Nanobody variants designed against a Peribacillus NAD(P)H-binding protein

Target sequence: MDKNGAIKLVDAAKKNGIERFVMLSSFGSDNPEQAQEGMRHYLEAKHDADEYLKASELTYTIVRPVTLTNEQAIGKIFADEKVDHTNKSIPRTDVAAVLAQSVIEEKTFNKTFKIFSGTLRIKEALNNI

Starting nanobody sequence: EVQLLESGGGLVQPGGSLRLSCAASGRTFNTLLMGWFRQAPGKGREFVATIVVERGTTYYGDSVKGRFTISRDNSKNTAYLQMNSLRAEDTAVYYCAALADLRLGSVANLIYTYWGQGTQVTVSS

Backbone model:
């Protein structure tokens, strides 16, 4: 989804009185200038969407996953606001579970964090951010 | 493309029970989450429950925890919401939702990419 698409969705949520907003972003969207040439424009758009959401009055959560895989979910992740580099990946179903938990998990309210496969159950990982 | 069809809504007395069904059809093999949301008159859409398809893990909104149970029949691509001990404040249109085709940049209540048309539940004497 491009920057304009994300901005329109945030604006529609505000207009319709939606208060809770969970967004899937990308691991590198906090530093798009460090991305390889082919990814920089994509990550810049994600960064701008992230910042637009943060500037809103919505109770947001922004999840920045590493590379997604189709491997079997393990239900265990690592989550942290600041991770500079990793070669890890994460199954799509584990990302989906993080998004689902984040809807109701107050520790993720107004937080932006990165995730990858790890050793903690999802609820435990989210409570440590 | 995933299509969702809710059924099982209706009128019920306080303290009663209803079971909602959500049948998924189309390209359902990539479905990661199925869930339920509701919208009462004059209110925003509220999260009710979600099930993680692969692992069966469930999540509930605070207002329904302990009274509602989400489950899924993998062989029928159908999610169910068992609603027990119903109260007047449970009156709402209930929407089934599904997350398939997970994409970076997906957004809140919009992480669910497919939605049903809704089924009315009315709890009244």
């Amino acid at each position: 989804m491009d920057k304009n698409g994300a901005i329109k969705l945030v604006d529609a949520a505000k207009k319709n009185g939606i208060e809770r907003f969970v967004m899937l972003s990308s691991f590198g969207s906090d530093n798009p200038e460090q991305a390889q040439e082919g990814m920089r424009h994509y990550l810049e758009a994600k960064h701008d969407a992230d910042e637009y959401l943060k500037a809103s009055e919505l109770t947001y959560t922004i999840v920045r996953p590493v590379t997604l895989t189709n491997e079997q979910a393990i239900g265990k992740i690592f989550a942290d606001e600041k991770v500079d580099h990793t070669n890890k990946s994460i199954p799509r179903t584990d990302v989906a579970a993080v998004l689902a938990q984040s809807v109701i998990e107050e520790k993720t309210f107004n937080k932006t964090f990165k995730i990858f496969s790890g050793t903690l159950r999802i609820k435990e990982a989210l409570n440590n951010i | 493309e995933v299509q969702l069809l809710e059924s099982g809504g209706g009128l019920v007395q306080p303290g009663g029970s209803l079971r909602l069904s959500c049948a998924a059809s189309g390209r359902t093999f990539n479905t990661l989450l199925m869930g339920w949301f509701r919208q009462a008159p004059g209110k925003g859409r509220e999260f009710v429950a979600t099930i993680v398809v692969e692992r069966g893990t469930t999540y509930y909104g605070d207002s329904v925890k302990g009274r509602f149970t989400i489950s899924r029949d993998n062989s029928k691509n159908t999610a169910y919401l068992q609603m027990n001990s119903l109260r007047a404040e449970d009156t709402a249109v209930y929407y089934c939702a599904a997350l398939a085709d997970l994409r970076l940049g997906s957004v809140a209540n919009l992480i669910y990419t497919y939605w049903g048309q809704g089924t009315q539940v009315t709890v009244s004497s």

All structures and outcomes described here are computational predictions, untested by experiment.

1. L33S/L104A/S106F alters the starting nanobody, the first parent sequence. L33 in CDR1 rests on target A96 and A100, while in CDR3, L104 meets target P65 and L68 and S106 grazes target L24. The variant is predicted to bind far worse and is dropped. It cannot be placed reliably on the target; the loss of nonpolar leucine contacts may contribute.

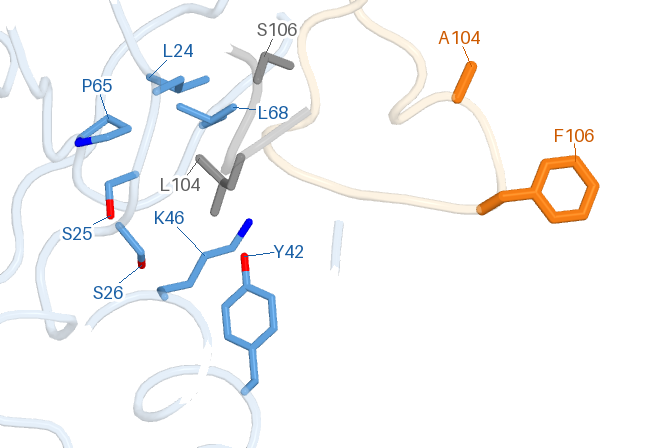
L104A/S106F overlaid on the parent's pose near target L24, P65 and L68, with old side chains gray, new ones orange and target residues blue. Each close-up shows one of several predicted models, with close polar atoms joined by dashes; a bond that most other predictions lack is treated as absent in the text.

2. V52I/V107L/N109D changes CDR2 V52, which lies against target A97, and CDR3 V107 and N109, which respectively brush target M23 and lack a steady partner. Predicted binding is greatly impaired, and the parent sequence stays. No dependable pose emerges, so crowding at target A97 is only one possible cause.

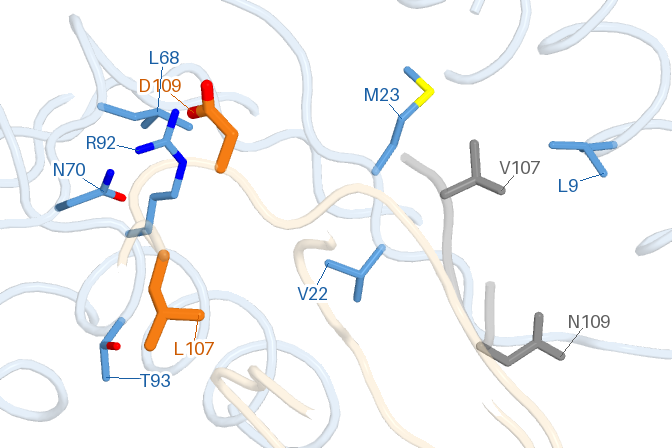
V107L/N109D overlaid on the parent's pose near target L9, V22 and M23.

3. F29S/L32D/A108V replaces CDR1 L32, which contacts target R92, T93 and A96. Nearby F29 has no stable contact, and CDR3 A108 skims target M23. This variant is predicted to bind better and becomes the parent sequence. D32 forms a salt bridge with target R92, while S29 and V108 make no steady contact. Binder R55 gains target T93, although E54 loses its hydrogen bond to the target A73 backbone. Pairing an acid with the arginine is the likeliest benefit, though it is not tested alone.

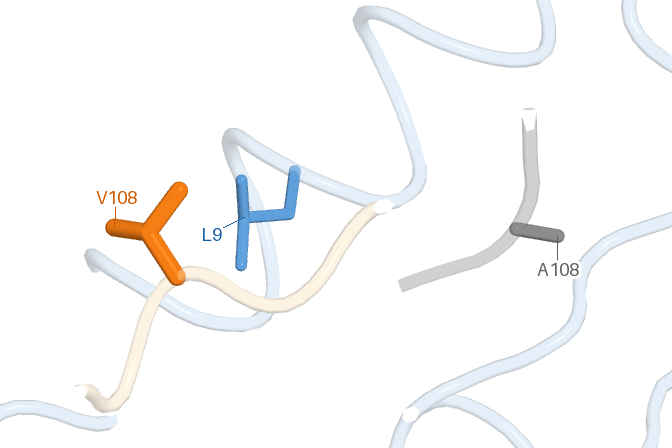
A108V near target L9, with the old binder overlaid on the new pose.

4. L99P/L104Y/N109G alters light CDR3 contacts: binder L99 with target L99, L104 with a patch including target Y42, K46 and P65, and N109 with target L9, F21 and V22. The combination is predicted to impair binding severely and is discarded. Its placement is uncertain, leaving no contacts to explain the result.

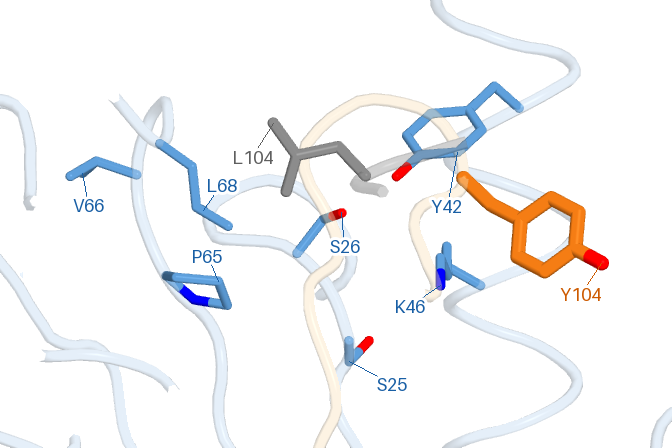
L104Y overlaid on the parent's pose near target Y42, K46 and P65.

5. L104V/S106Y/I111T changes L104 at that same patch, S106, which grazes target K46, and I111, which sits against target L99 later in CDR3. The variant is predicted to bind worse and is not kept. The pose shifts, bringing V104 to target T69 and N70 and Y106 to target M39, while T111 only brushes target V22. Polar threonine may remove a hydrophobic anchor that the new contacts cannot replace.

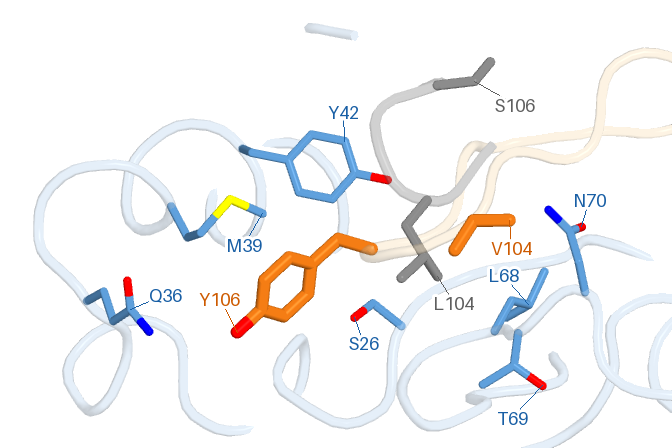
L104V/S106Y near target M39, T69 and N70, with the old binder overlaid on the new pose.

6. R55I/L104Y/N109G replaces CDR2 R55, which lies against target A73 and T93, together with the lightly engaged L104 and N109. Binding is predicted to improve, and all three changes are carried forward. I55 retains target T93, Y104 has no steady partner, and G109 skims target L9 and strand residues V22 to L24. Binder D101 gains a salt bridge with target R92, R103 reaches target N70, and framework R45 meets target I18. Less positive charge near target R92 may help, as may glycine's small size beside the strand. The two changes shared with variant 4 are evidently tolerated here.

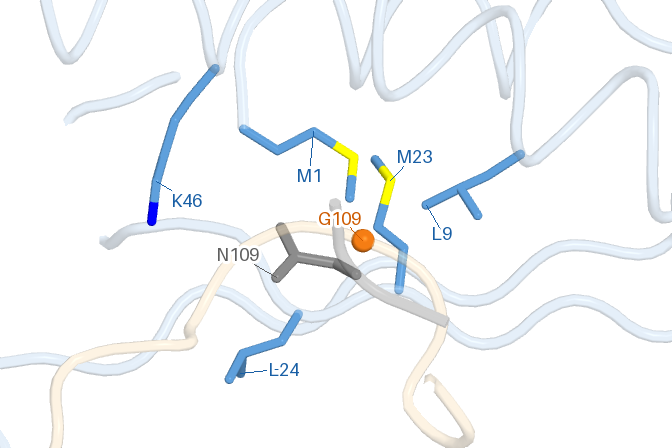
N109G near target L9, M23 and L24.

7. T57D/R103K/V107P involves CDR2 T57, which has no steady contact, CDR3 R103, which touches target N70 and the like-charged R92, and V107, which grazes target L24 and K46. Predicted binding is essentially unchanged, so the parent sequence stands. D57 remains unengaged, K103 brushes target L68 and P107 brushes target D2. The D101 salt bridge disappears, perhaps offset by Y104 reaching target T67.

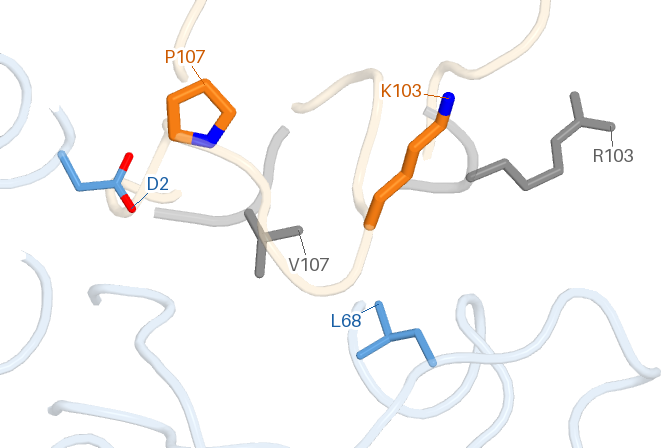
R103K/V107P near target D2 and L68, with the old binder overlaid on the new pose.

8. E54Y/I55R/V107L replaces CDR2 E54, which forms a salt bridge with target R92 and a hydrogen bond with target T93. I55 also contacts that threonine, and V107 skims target L24 and K46. The variant is predicted to bind much worse and is dropped. Y54 only grazes the glutamate's partners, R55 keeps target T93, and L107 has no stable contact. Removing an acid while adding a positive charge near target R92 probably costs binding.

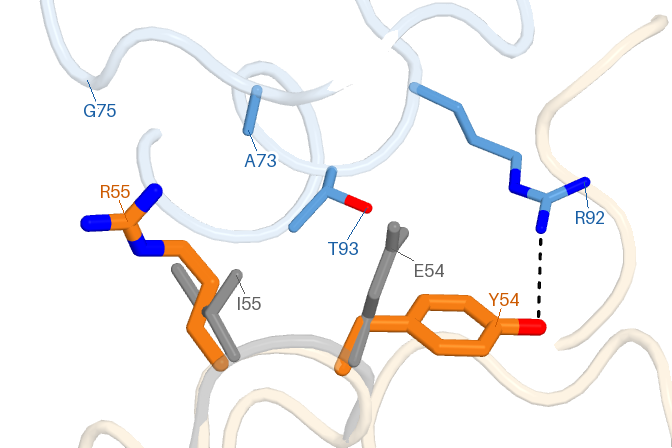
E54Y/I55R near target A73, R92 and T93.

9. R103K/V107M/V108I changes R103, beside target N70 and R92, the loosely engaged V107, and V108, which now rests on target M1 and K46. Binding is predicted to be about the same, and the changes are not adopted. M107 lies against target M23 and A49, and Y104 gains target V66 and T67, but K103 and I108 make only glancing contacts and the D101 salt bridge is lost. These gains and losses may cancel.

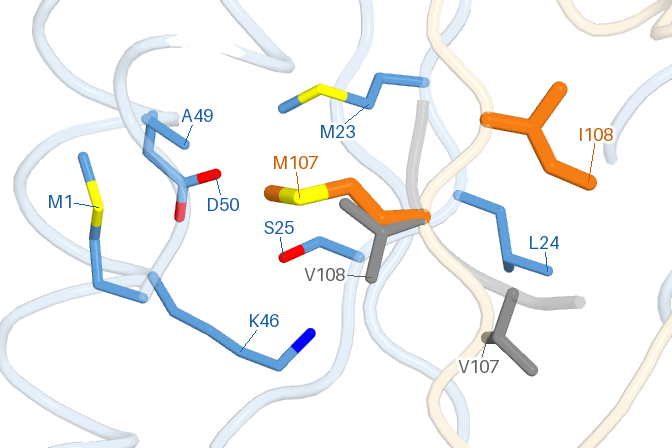
V107M/V108I near target M23, K46 and A49.

10. Y59F/L99K/R103L alters CDR2 Y59, which covers target A100, Q101 and I104, binder L99, which brushes target L99, and R103, beside target N70 and R92. The changes are predicted to impair binding and are set aside. F59 keeps the tyrosine's partners, K99 has none, and L103 adds target L68 and T69. However, D101 loses its salt bridge, L33 loses target A100 and L102 loses target L68. The CDR3 changes may disturb their neighbours.

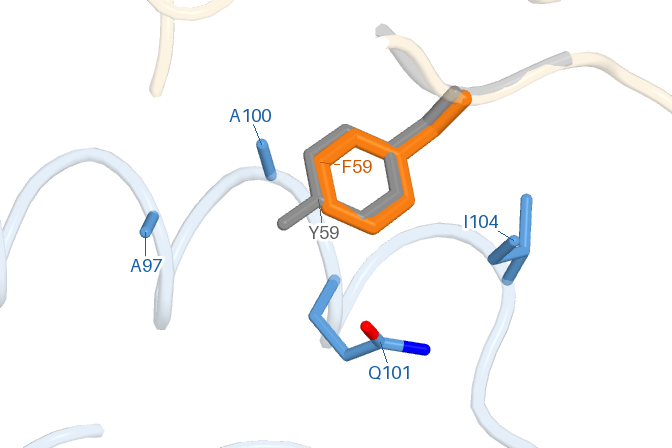
Y59F near target A100, Q101 and I104.

11. L33F/E54K/V108L replaces L33, on target A96 and A100, E54, bonded to target R92 and T93, and V108, on target M1 and K46. This variant is predicted to bind far worse, leaving the parent sequence in place. Without a trustworthy pose, repulsion between K54 and target R92 and crowding by F33 remain conjectures.

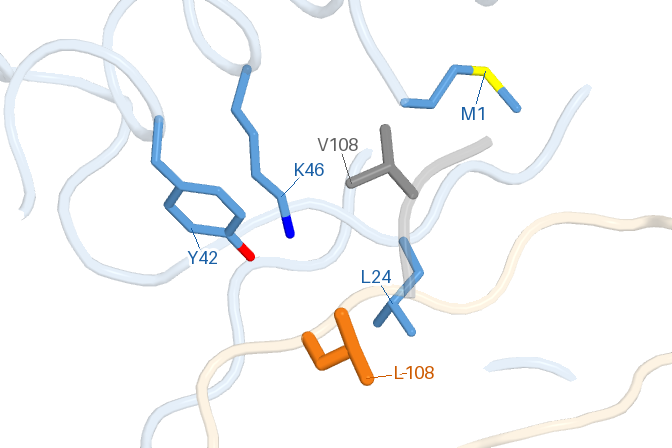
V108L overlaid on the parent's pose near target M1 and K46.

12. D32Y/V52A/L110I changes D32, paired with target R92, V52, against target A97, and CDR3 L110, against target F21. Predicted binding is worse, and the variant is discarded. Y32 contacts target R92 and A96 without a charge pair, A52 loses its partner, and I110 moves to target I18. The D101 salt bridge also goes. New backbone hydrogen bonds, from L102 to target R92 and G105 to target Y42, apparently do not compensate.

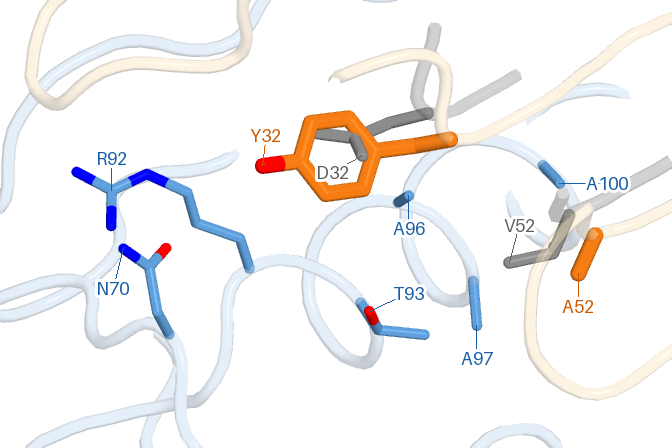
D32Y/V52A near target R92, A96 and A97.

13. T31I/L99P/R103D changes CDR1 T31, which lacks a steady contact, binder L99, lightly touching target L99, and R103, against target N70 and R92. The variant is predicted to bind better and becomes the parent sequence. I31 and P99 have no stable partners, and D103 only grazes target R92. Framework R45 gains a backbone hydrogen bond with target N16, while L33 and L102 lose some packing. Relief of repulsion at target R92 is a plausible cause, since lysine at 103 brought no gain, though variant 10 shows that removing the charge does not guarantee one. All three changes of variant 4 are now present, so their effect appears to depend on the surrounding sequence.

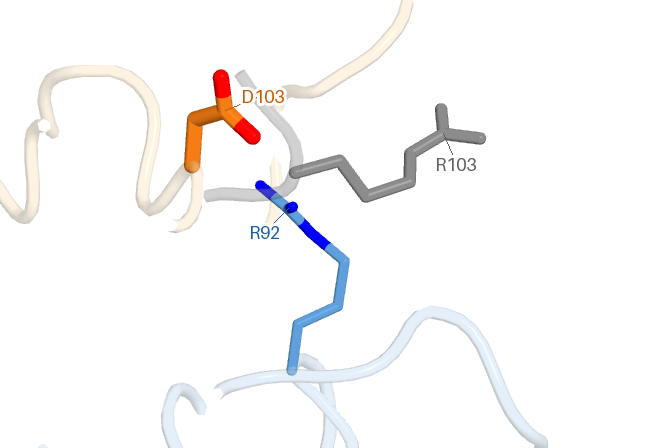
R103D near target R92, with the old binder overlaid on the new pose.

14. E54K/L102P/G109R replaces E54, hydrogen-bonded to target T93, CDR3 L102, nestled among target L24, A96 and L99, and G109, which skims target V22 to L24. Binding is predicted to be severely impaired, and the parent sequence is retained. K54 only brushes target T93, P102 disengages, and both the D32 salt bridge and the R45 bond to target N16 vanish. R109 gains a backbone hydrogen bond with target L24, but the charge reversal and lost leucine probably outweigh it.

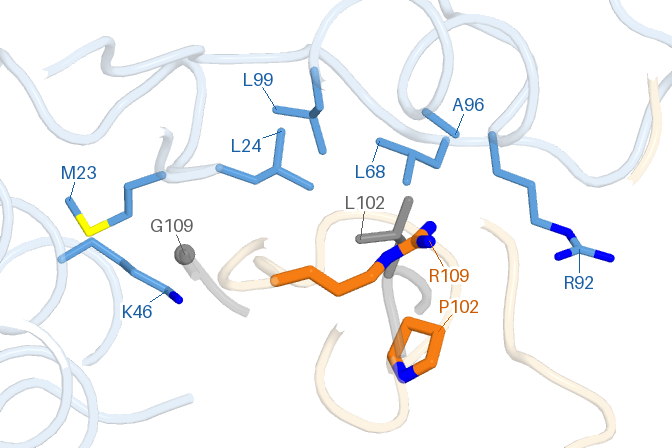
L102P/G109R near target L24, A96 and L99.

15. D101G/V108L/G109W alters CDR3 D101, paired with target R92, V108, on target M1, and G109, beside the target strand. The result is predicted to bind much worse and is dropped. G101 cannot form the salt bridge, L108 makes only light contacts, W109 meets target L9, and L102 loses target L24. Because variants 7 and 9 tolerated losing this bridge, added loop flexibility or bulk beside the strand may also matter.

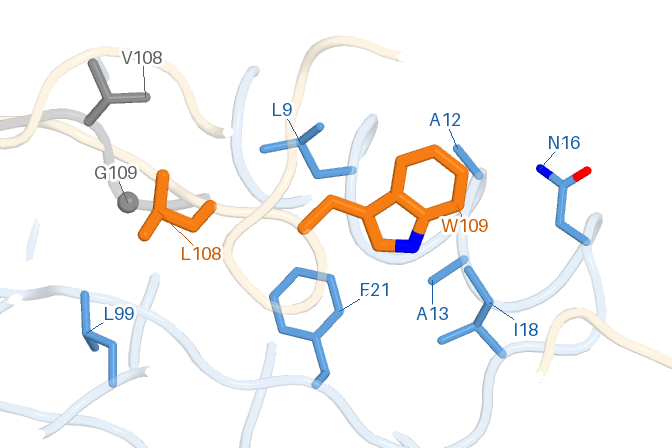
V108L/G109W near target L9, I18 and F21, with the old binder overlaid on the new pose.

16. V52T/G105E/L110Y changes V52, on target A97, CDR3 G105, which grazes target Y42, and L110, on target F21. Predicted binding is far worse, so none is kept. The complex is not modelled reliably, but adding hydroxyl groups at nonpolar contacts may be unfavourable.

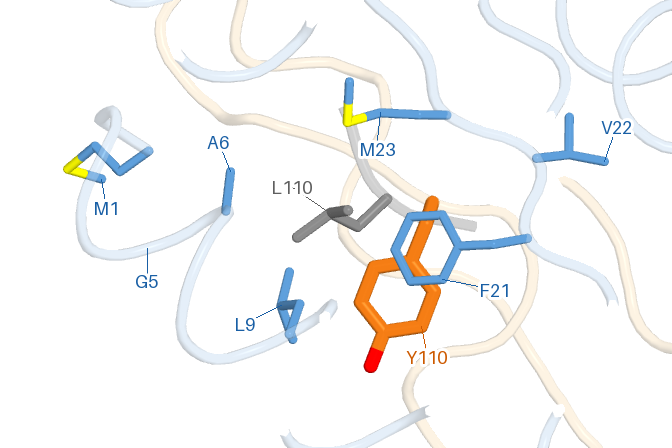
L110Y near target L9, F21 and M23.

17. N30Y/L33Y/S106Y replaces CDR1 N30, which brushes target R92, L33, on target A96, and S106, which skims target Y42. The tyrosines are predicted to impair binding greatly and are not adopted. Y30 still brushes target R92, Y33 adds target L99, and Y106 forms a backbone hydrogen bond with target M1, while R45 loses its bond to target N16. These contacts do not readily explain so large a decline.

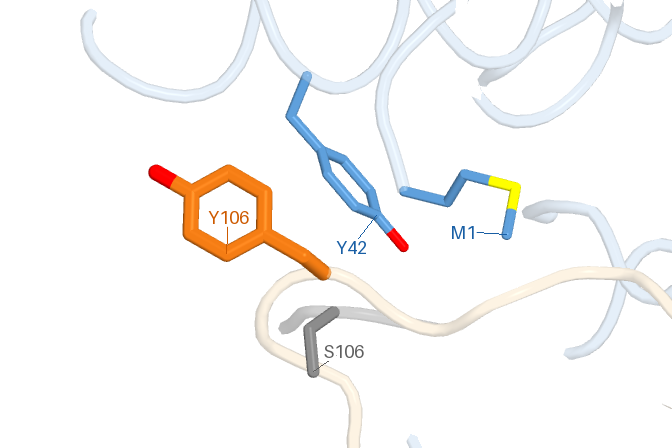
S106Y near target M1 and Y42.

18. I55D/L110V/Y112V changes I55, against target T93, L110, against target F21, and CDR3 Y112, which has no steady target contact. This variant is predicted to bind far worse and is discarded. No reliable pose is found; the smaller or charged replacements may weaken nonpolar packing or support for the loop.

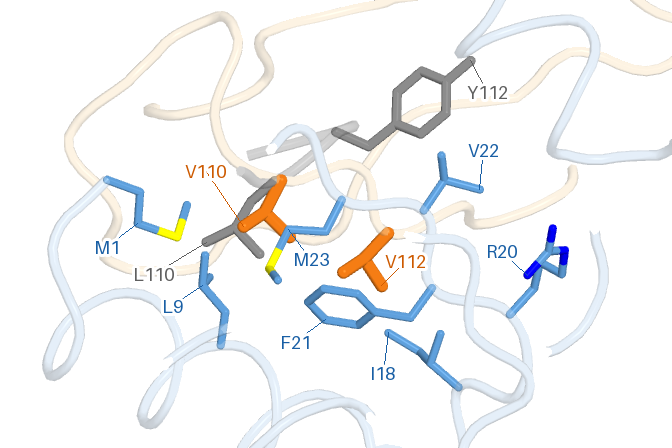
L110V/Y112V near target I18, F21 and V22.

The best design is variant 13, which carries F29S/T31I/L32D/R55I/L99P/R103D/L104Y/A108V/N109G and is predicted to bind far better than the start, with a confidently modelled interface.

Final sequence: EVQLLESGGGLVQPGGSLRLSCAASGRTSNIDLMGWFRQAPGKGREFVATIVVEIGTTYYGDSVKGRFTISRDNSKNTAYLQMNSLRAEDTAVYYCAAPADLDYGSVVGLIYTYWGQGTQVTVSS

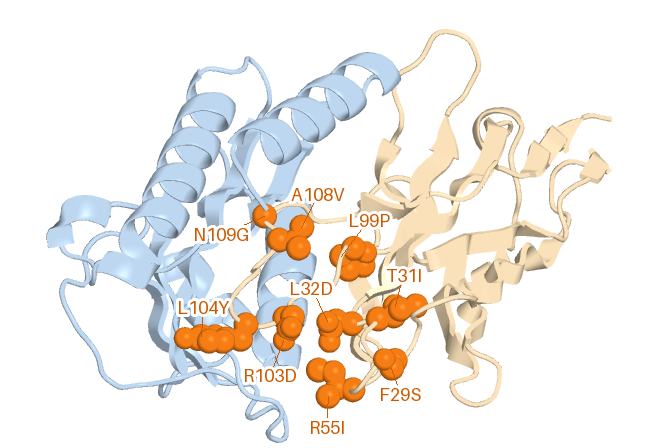
The whole final complex, with the target pale blue, the binder pale orange and side chains that differ from the start as orange spheres.

The predictions favor acidic side chains around target R92 and T93. Binder D32 and D101 form salt bridges with the arginine, D103 lies nearby, and E54 hydrogen-bonds to the threonine, which I55 also contacts. Along the rest of that target helix they favor closely fitting, largely nonpolar side chains: L33 on target A96, V52 on target A97, T50 and Y59 around target A100, F47 on target V103 and I104, and L102 among target L24, A96 and L99.

At the target strand, the favored arrangement is a small G109 followed by aliphatic residues, with L110 on target F21 and I111 contacting target L99 and hydrogen-bonding to the backbone of target V22. Framework Q39, R45 and W115 extend the interface to the target loop from N16 to I18.

The predictions disfavor replacing the acid at binder position 54, substituting L33, V52 or L110, and placing aromatic residues at 106 or large ones at 109. Every such change came with others, so these are tendencies rather than isolated effects.